The target is stringent starvation protein B from Alphaproteobacteria, possibly a single domain of it. The binder is a 66-residue minibinder.

Target sequence: MSDDLPDSLIPYDEIVQEALRAVVGRVLDEVQQTGGLPGTHHFYITFKTQAPDVDIPKHLVERFPDEMTIVLQNKFWDLKVSDQHFEVSLTFNQVAAHLVIPFSAITAFVDPAVNFALQFQVQSDEIPEPHDEAENDGPQVTNEDGSNVVTVDFGKKK

Starting binder: GPSLEELLRRFKEAIEQGDKEEVRRIFRQIHRAFEEENEPGGDQDLEDLEIINEALILFLDFFRNQ

Predicted starting complex, target first:
Amino acid sequence: MSDDLPDSLIPYDEIVQEALRAVVGRVLDEVQQTGGLPGTHHFYITFKTQAPDVDIPKHLVERFPDEMTIVLQNKFWDLKVSDQHFEVSLTFNQVAAHLVIPFSAITAFVDPAVNFALQFQVQSDEIPEPHDEAENDGPQVTNEDGSNVVTVDFGKKK
Amino acid sequence: GPSLEELLRRFKEAIEQGDKEEVRRIFRQIHRAFEEENEPGGDQDLEDLEIINEALILFLDFFRNQ
Repeated sequence: MSDDLPDSLIPYDEIVQEALRAVVGRVLDEVQQTGGLPGTHHFYITFKTQAPDVDIPKHLVERFPDEMTIVLQNKFWDLKVSDQHFEVSLTFNQVAAHLVIPFSAITAFVDPAVNFALQFQVQSDEIPEPHDEAENDGPQVTNEDGSNVVTVDFGKKK
Repeated sequence: GPSLEELLRRFKEAIEQGDKEEVRRIFRQIHRAFEEENEPGGDQDLEDLEIINEALILFLDFFRNQ
């Protein structure tokens, strides 16, 4: 009787993900307004290169066909933050590239200087695979509360 | 010091052993080595980014599965 929960008509998971992605947008907007990152902050931003509306040079997609990490620190330009995406120019192997990255494509945002990290849910994992078969010898996944946020400790206080 | 490739190898070994403190320690070494090689000019070496990308994904997955 009570072991079946109704499907929620309120898409809480989507709302939470959108809110957390807005944190990234807010941080990048602050960087745009001040013209740089304060102190020793630097950001590792990981995103799905083939997600909808990602616009980056073809050779980067070929090199990183699934996910790519970029680093925002000292040398970037043309940082522009909008409601749905950010744009930035960086050099890779001495060649300038302009990137357009929707917040919806971001899978991780990390600032190691202050042990801050957000990891966004990866929806591309196969759902109908044999987790009903109790084959649990593979990688252990502990989704205790179904949270899309991963808290990490980089041990910066050393 | 050790190269990013060697640090990644040691990092994977620490993950297999489940040694949380060693995983954190080696990740900090990877991070520091990347900053030293890429910080002065701001250019991002694509081979180094491949290593950073893999290390970051493994790090986050390791602690999510704890």

The target's site spans strand residues such as Tyr44, Thr69, Val71 and Phe92, a patch around Arg63 and Phe64, and a tail segment around Phe154. The binder meets it with its second and third helices and the loop between them. All structures and binding outcomes here come from prediction, not measurement. Each candidate alters the binder and is compared with the baseline, the best design so far.

## Candidate 1: position 53

Changing asparagine 53 to threonine, in the third helix, is predicted to boost binding. Asparagine hydrogen-bonds to the target's Glu67 backbone and Thr69. Threonine bonds to both the backbone and side chain of Thr69 and rests against Glu67 and Met68, suggesting that a compact hydroxyl-bearing residue suits this strand. This becomes the baseline.

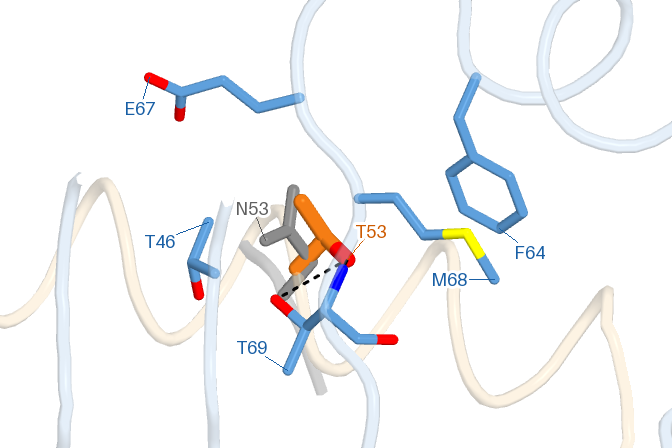
Asparagine 53 to threonine, with the old side chain gray, the new one orange, and target residues including Glu67, Met68 and Thr69 blue. The close-ups each come from a single predicted structure, whose polar contacts are dashed; the text goes by what most predictions agree on, which may be fewer bonds.

## Candidate 2: positions 25 and 59

Arginine 25 to glutamate with phenylalanine 59 to leucine leaves predicted binding about level. Neither residue at 25, in the second helix, holds a target contact. In the third helix, leucine keeps phenylalanine's contact with the target's Val152 and adds Phe154, so another hydrophobe appears acceptable. Neither change is kept.

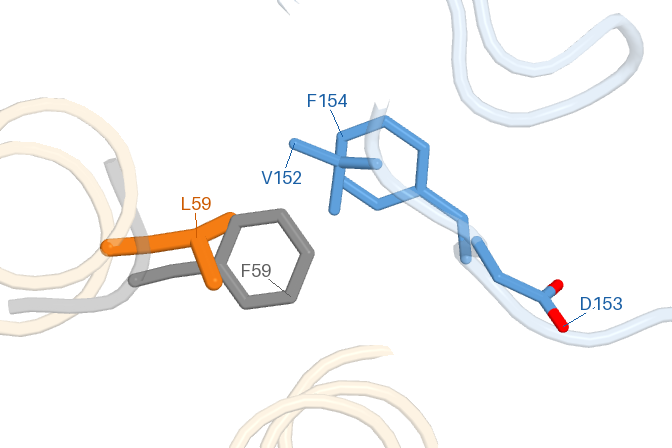
Phenylalanine 59 to leucine beside the target's Val152, Asp153 and Phe154.

## Candidate 3: position 47

Glutamate 47 to valine makes little difference to the prediction. Both side chains only graze the target's Arg63 from the third helix, so the lost charge probably contributes little. The baseline stands.

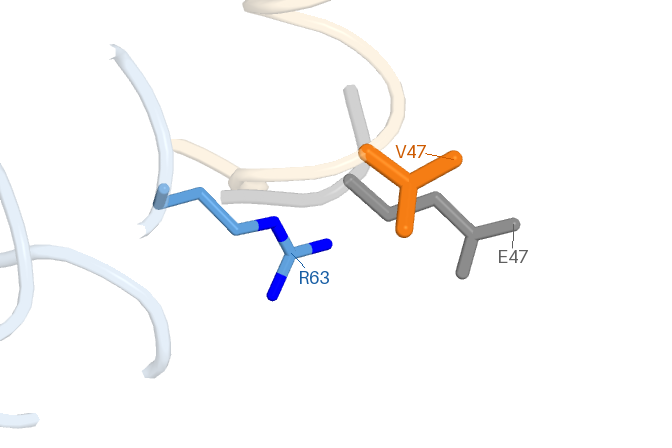
Glutamate 47 to valine near the target's Arg63.

## Candidate 4: position 49

With leucine 49 to alanine, the design comes out far behind in the prediction. Leucine reaches from the third helix to the target's Phe64 and Phe92, whereas alanine touches only Phe64. The short side chain probably leaves a hydrophobic gap, and leucine stays.

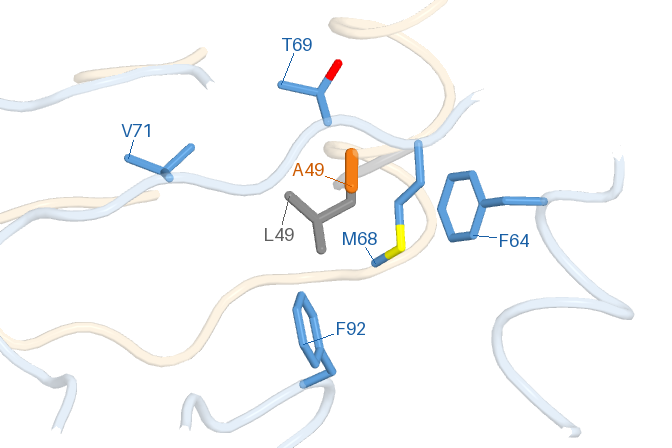
Leucine 49 to alanine, with the target's Phe64 and Phe92.

## Candidate 5: positions 42 and 49

Glycine 42 to glutamine plus leucine 49 to serine gives a much poorer predicted binder. Serine, like alanine, loses the target's Phe92, and it brings a polar group into greasy surroundings. In the loop, glutamine merely brushes the target's Lys75, while the binder's neighboring Asp43 loses its hydrogen bond to Thr91. Both changes may cost something, and both are dropped.

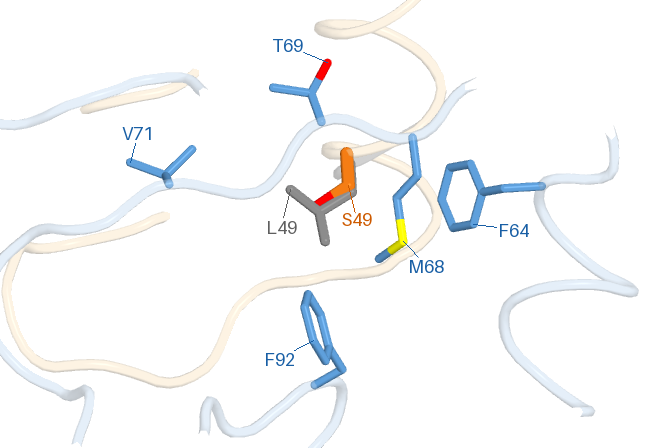
Leucine 49 to serine, with the target's Phe64 and Phe92.

## Candidate 6: positions 29 and 39

Glutamine 29 to asparagine and glutamate 39 to aspartate come out roughly even with the baseline in the prediction. Position 29, in the second helix, has no lasting contact either way. Shortening loop residue 39 removes only glancing contact with the target's Gln73 and Asn74. Neither is adopted.

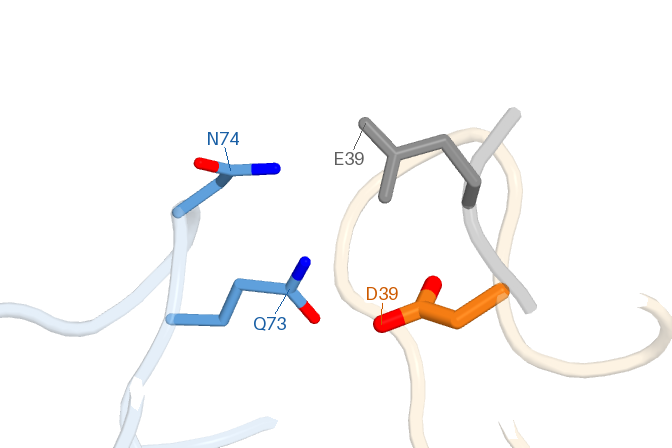
Glutamate 39 to aspartate near the target's Gln73 and Asn74.

## Candidate 7: positions 31 and 63

Histidine 31 to leucine with phenylalanine 63 to tyrosine comes out ahead in the prediction. In the second helix, leucine takes over histidine's contacts with the target's Tyr44 and Pro112, nonpolar surfaces that plausibly suit it. In the third, phenylalanine barely reaches the target's Gln140, while tyrosine lies against Val150 and Val152. The binder's Glu35 also gains a hydrogen bond to the target's Tyr44. The credit cannot be divided, and both changes enter the baseline.

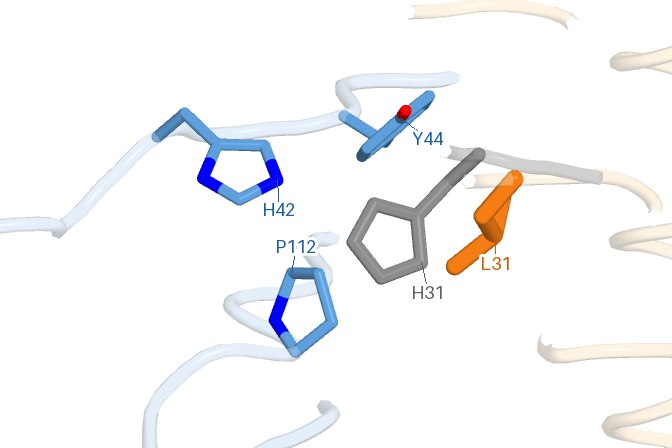
Histidine 31 to leucine beside the target's His42, Tyr44 and Pro112.

## Candidate 8: positions 44 and 60

Together, glutamine 44 to arginine and leucine 60 to histidine are predicted to diminish binding. Arginine keeps the loop's contacts with the target's Val71 and Phe92 but loses a hydrogen bond to Val71's backbone and places a charge beside them. Histidine, in the third helix, trades leucine's light, scattered contacts for closer ones with the target's Ala108 and Gln119, while the binder's Tyr63 loses Val152. Either change could be responsible, and neither is retained.

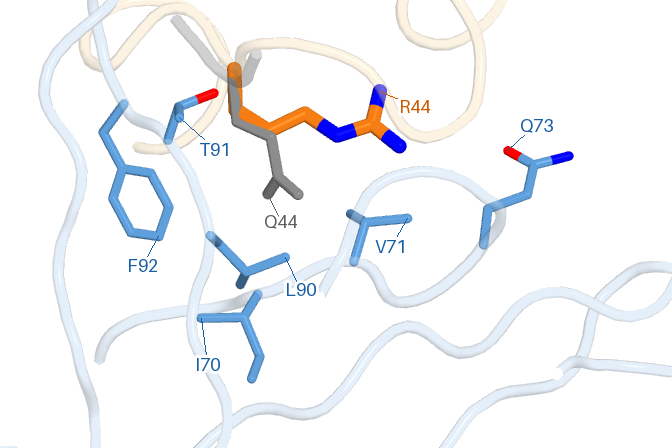
Glutamine 44 to arginine among the target's Val71, Thr91 and Phe92.

## Candidate 9: positions 39 and 44

Glutamate 39 to valine and glutamine 44 to tyrosine, both in the loop, make a better predicted binder. Valine meets the target's Gln73, where glutamate has no stable contact. Tyrosine preserves the backbone hydrogen bonds to the target's Thr91 and Asn93, and its ring may cover Val71 and Phe92 better than glutamine does. It too lacks the bond to Val71's backbone, which therefore seems dispensable. The pair carries forward.

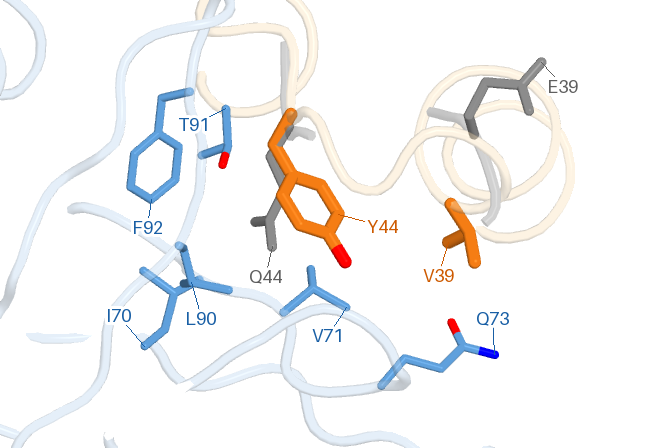
Glutamine 44 to tyrosine and glutamate 39 to valine, with the target's Val71, Gln73 and Phe92.

## Candidate 10: positions 34 and 49

Phenylalanine 34 to asparagine with leucine 49 to phenylalanine falls far behind in the prediction. On the second helix, asparagine replaces ring packing against the target's Tyr44 and Val71 with a hydrogen bond to that tyrosine. The new ring at 49 contacts the target's Ile70 and Val71 instead of Phe64 and Phe92, perhaps because it cannot fit leucine's space. Both hydrophobic anchors are disturbed, and the baseline holds.

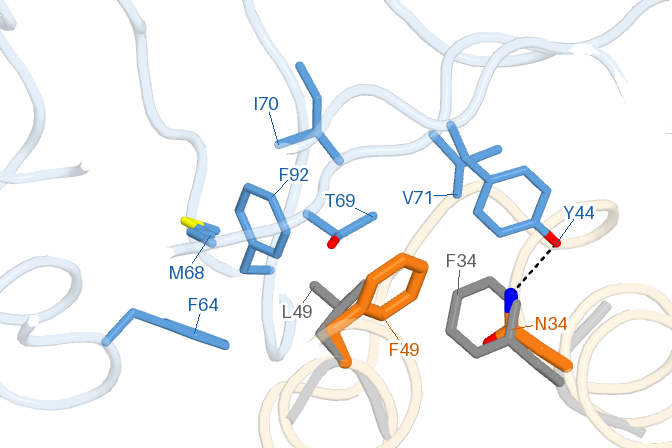
Leucine 49 to phenylalanine and phenylalanine 34 to asparagine, with the target's Tyr44, Phe64, Val71 and Phe92.

## Candidate 11: positions 46 and 53

Leucine 46 to phenylalanine plus threonine 53 to leucine is predicted to diminish binding sharply. In the baseline, Leu46 nestles among the target's Leu60, Arg63, Phe64, Phe92 and Asn93, and Thr53 bonds to Thr69. The binder now shifts position, and neither new residue holds a contact. Extra bulk on the third helix, the missing hydroxyl, or both may be the cause. The pair is discarded.

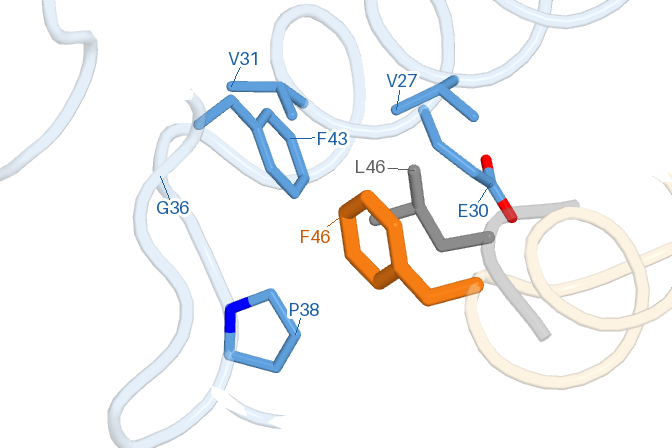
Leucine 46 to phenylalanine, with the old binder overlaid on the new pose, near the target's Val27, Glu30, Val31 and Phe43.

## Candidate 12: positions 34 and 52

The design with phenylalanine 34 to isoleucine and isoleucine 52 to tyrosine is a far poorer predicted binder. Isoleucine at 34 loses the target's Val71 and only skims its Tyr44. Tyrosine at 52, in the third helix, keeps contact with the target's Tyr44 and Thr69 but may crowd the area, since the binder's Glu35 and Leu56 both stop packing against that target tyrosine. Neither change stays.

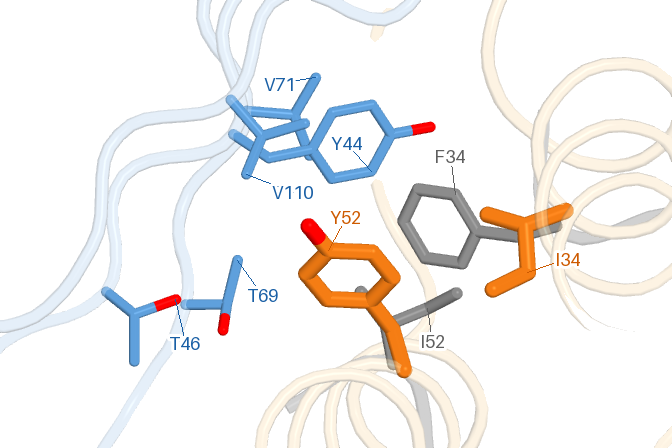
Isoleucine 52 to tyrosine and phenylalanine 34 to isoleucine around the target's Tyr44, Thr69 and Val71.

## Candidate 13: positions 44 and 64

Tyrosine 44 to aspartate with arginine 64 to lysine comes out behind in the prediction. Aspartate keeps the backbone bonds and touches the target's Phe92 but loses Val71. Either residue at 64, late in the third helix, only grazes the target, so replacing the ring with a short, charged group is the likelier cause. The baseline remains.

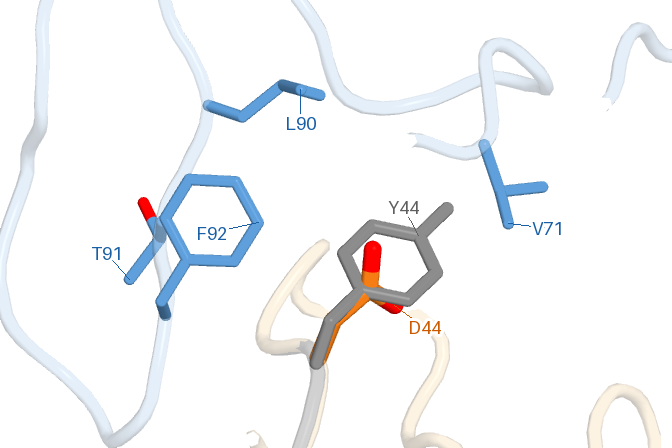
Tyrosine 44 to aspartate beside the target's Val71 and Phe92.

## Candidate 14: position 49

Leucine 49 to methionine leaves predicted binding essentially unchanged. Methionine keeps the target's Phe64 and Phe92 and adds Ile70. Unlike alanine, serine and phenylalanine, it seems both long and flexible enough to fill leucine's place. With no gain, leucine is retained.

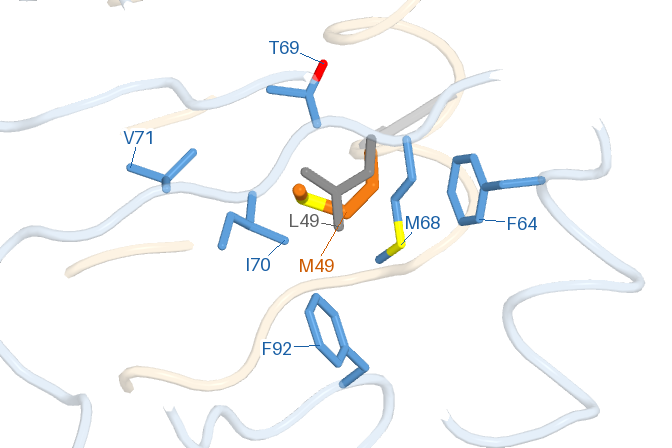
Leucine 49 to methionine among the target's Phe64, Ile70 and Phe92.

## Candidate 15: position 24

For arginine 24 to isoleucine, the prediction is about the same as the baseline's. This second-helix residue gives up a salt bridge and hydrogen bond to the target's Asp153 but still touches Phe154. Those polar links apparently add little, though arginine stays.

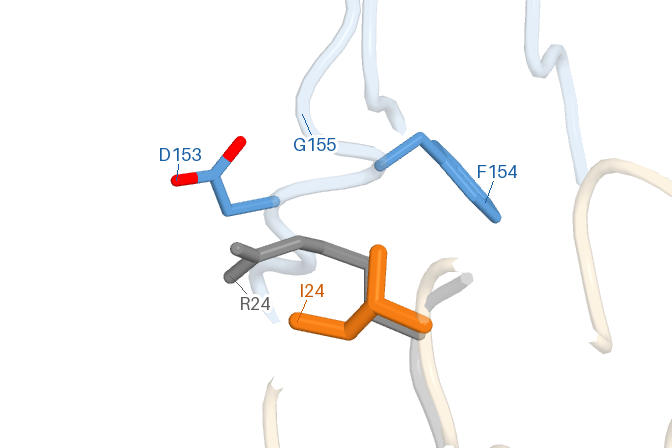
Arginine 24 to isoleucine beside the target's Asp153 and Phe154.

## Candidate 16: positions 31 and 59

Leucine 31 to phenylalanine and phenylalanine 59 to asparagine yield a much poorer predicted binder. The pose moves, with position 31 leaving the target's Tyr44 and Pro112 and position 59 leaving Val152 and Phe154. The larger ring may not fit, or asparagine may be too polar for a spot that accepts leucine. Both are set aside.

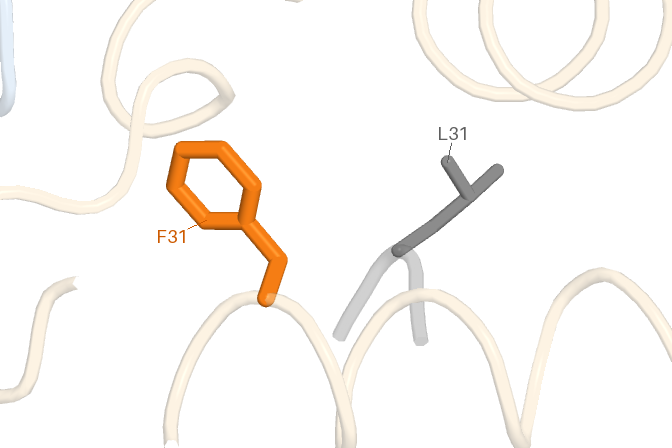
Leucine 31 to phenylalanine, with the old binder overlaid on the new pose and no target residue close enough to draw.

## Candidate 17: positions 43 and 64

Aspartate 43 to proline with arginine 64 to glutamine is predicted to diminish binding greatly. Aspartate hydrogen-bonds to the backbone of the target's Asn93 and Gln94, whereas proline touches only Thr91 and may distort the binder's loop. Position 64 remains marginal, making proline the stronger suspect. Neither is kept.

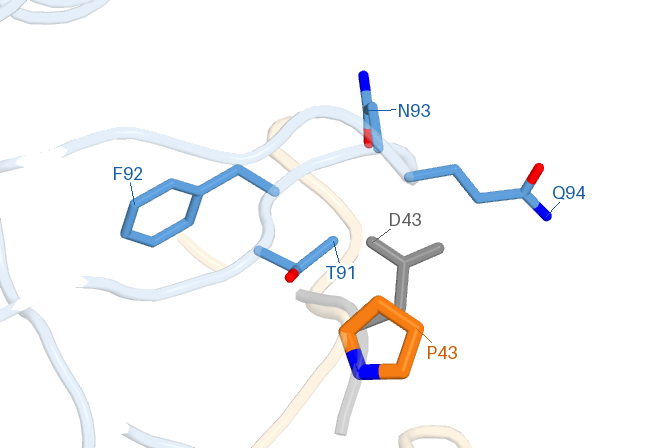
Aspartate 43 to proline beside the target's Thr91, Asn93 and Gln94.

## Candidate 18: position 42

Glycine 42 to tyrosine comes out behind in the prediction. Tyrosine leans on the target's Lys75, which glycine scarcely touches, so the contacts do not explain the decline. The loop may need glycine's backbone freedom, which would also fit the glutamine candidate. Glycine stays.

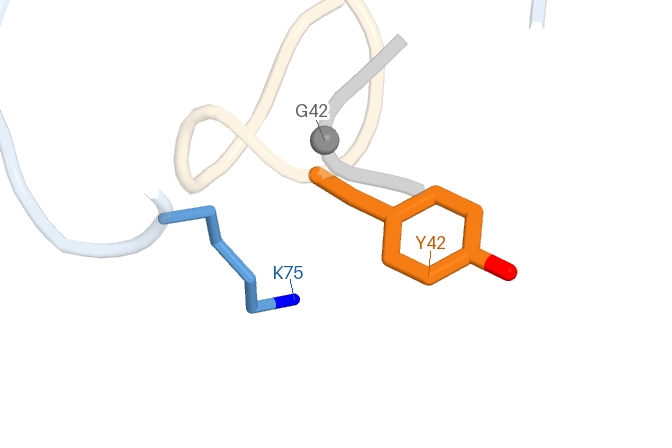
Glycine 42 to tyrosine next to the target's Lys75.

## The resulting design

The best design is candidate 9, a far better predicted binder than the start, with a confidently modelled interface. It carries asparagine 53 to threonine, histidine 31 to leucine, phenylalanine 63 to tyrosine, glutamate 39 to valine and glutamine 44 to tyrosine.

Final binder: GPSLEELLRRFKEAIEQGDKEEVRRIFRQILRAFEEENVPGGDYDLEDLEIITEALILFLDFYRNQ

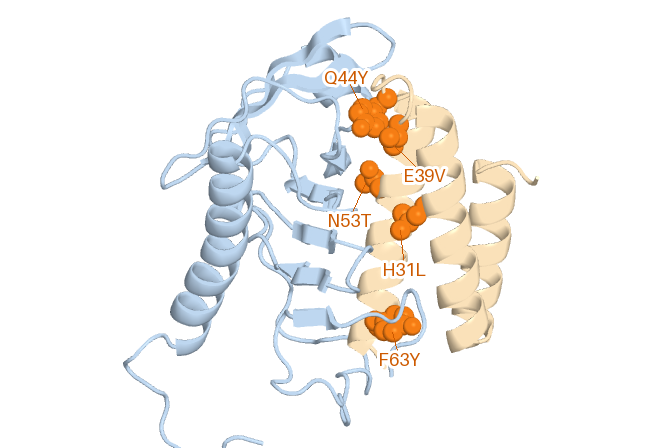
The final complex, with the target pale blue, the binder pale orange and side chains that differ from the start as orange spheres.

The predictions favor well-fitted hydrophobes at the center: leucine or methionine at binder position 49 and Leu46 against the target's Phe64 and Phe92, with the binder's Leu31, Phe34 and Ile52 around the target's Tyr44. Threonine is favored at 53 to bond with the target's Thr69. In the binder's loop, the favored arrangement is Val39, Gly42, Asp43 and a tyrosine at 44 covering the target's Val71 and Phe92. The target's tail suits phenylalanine or leucine at binder position 59 and tyrosine at 63. Many of these preferences rest on paired changes and are correspondingly less certain.

The predictions argue against shrinking residue 49 or replacing Gly42. More tentatively, they disfavor larger rings at 31, 46, 49 or 52, loss of the ring at 34, proline at 43, charge at 44 and a polar residue at 59. Binder positions 24, 25, 29 and 47 appear tolerant of the substitutions tried.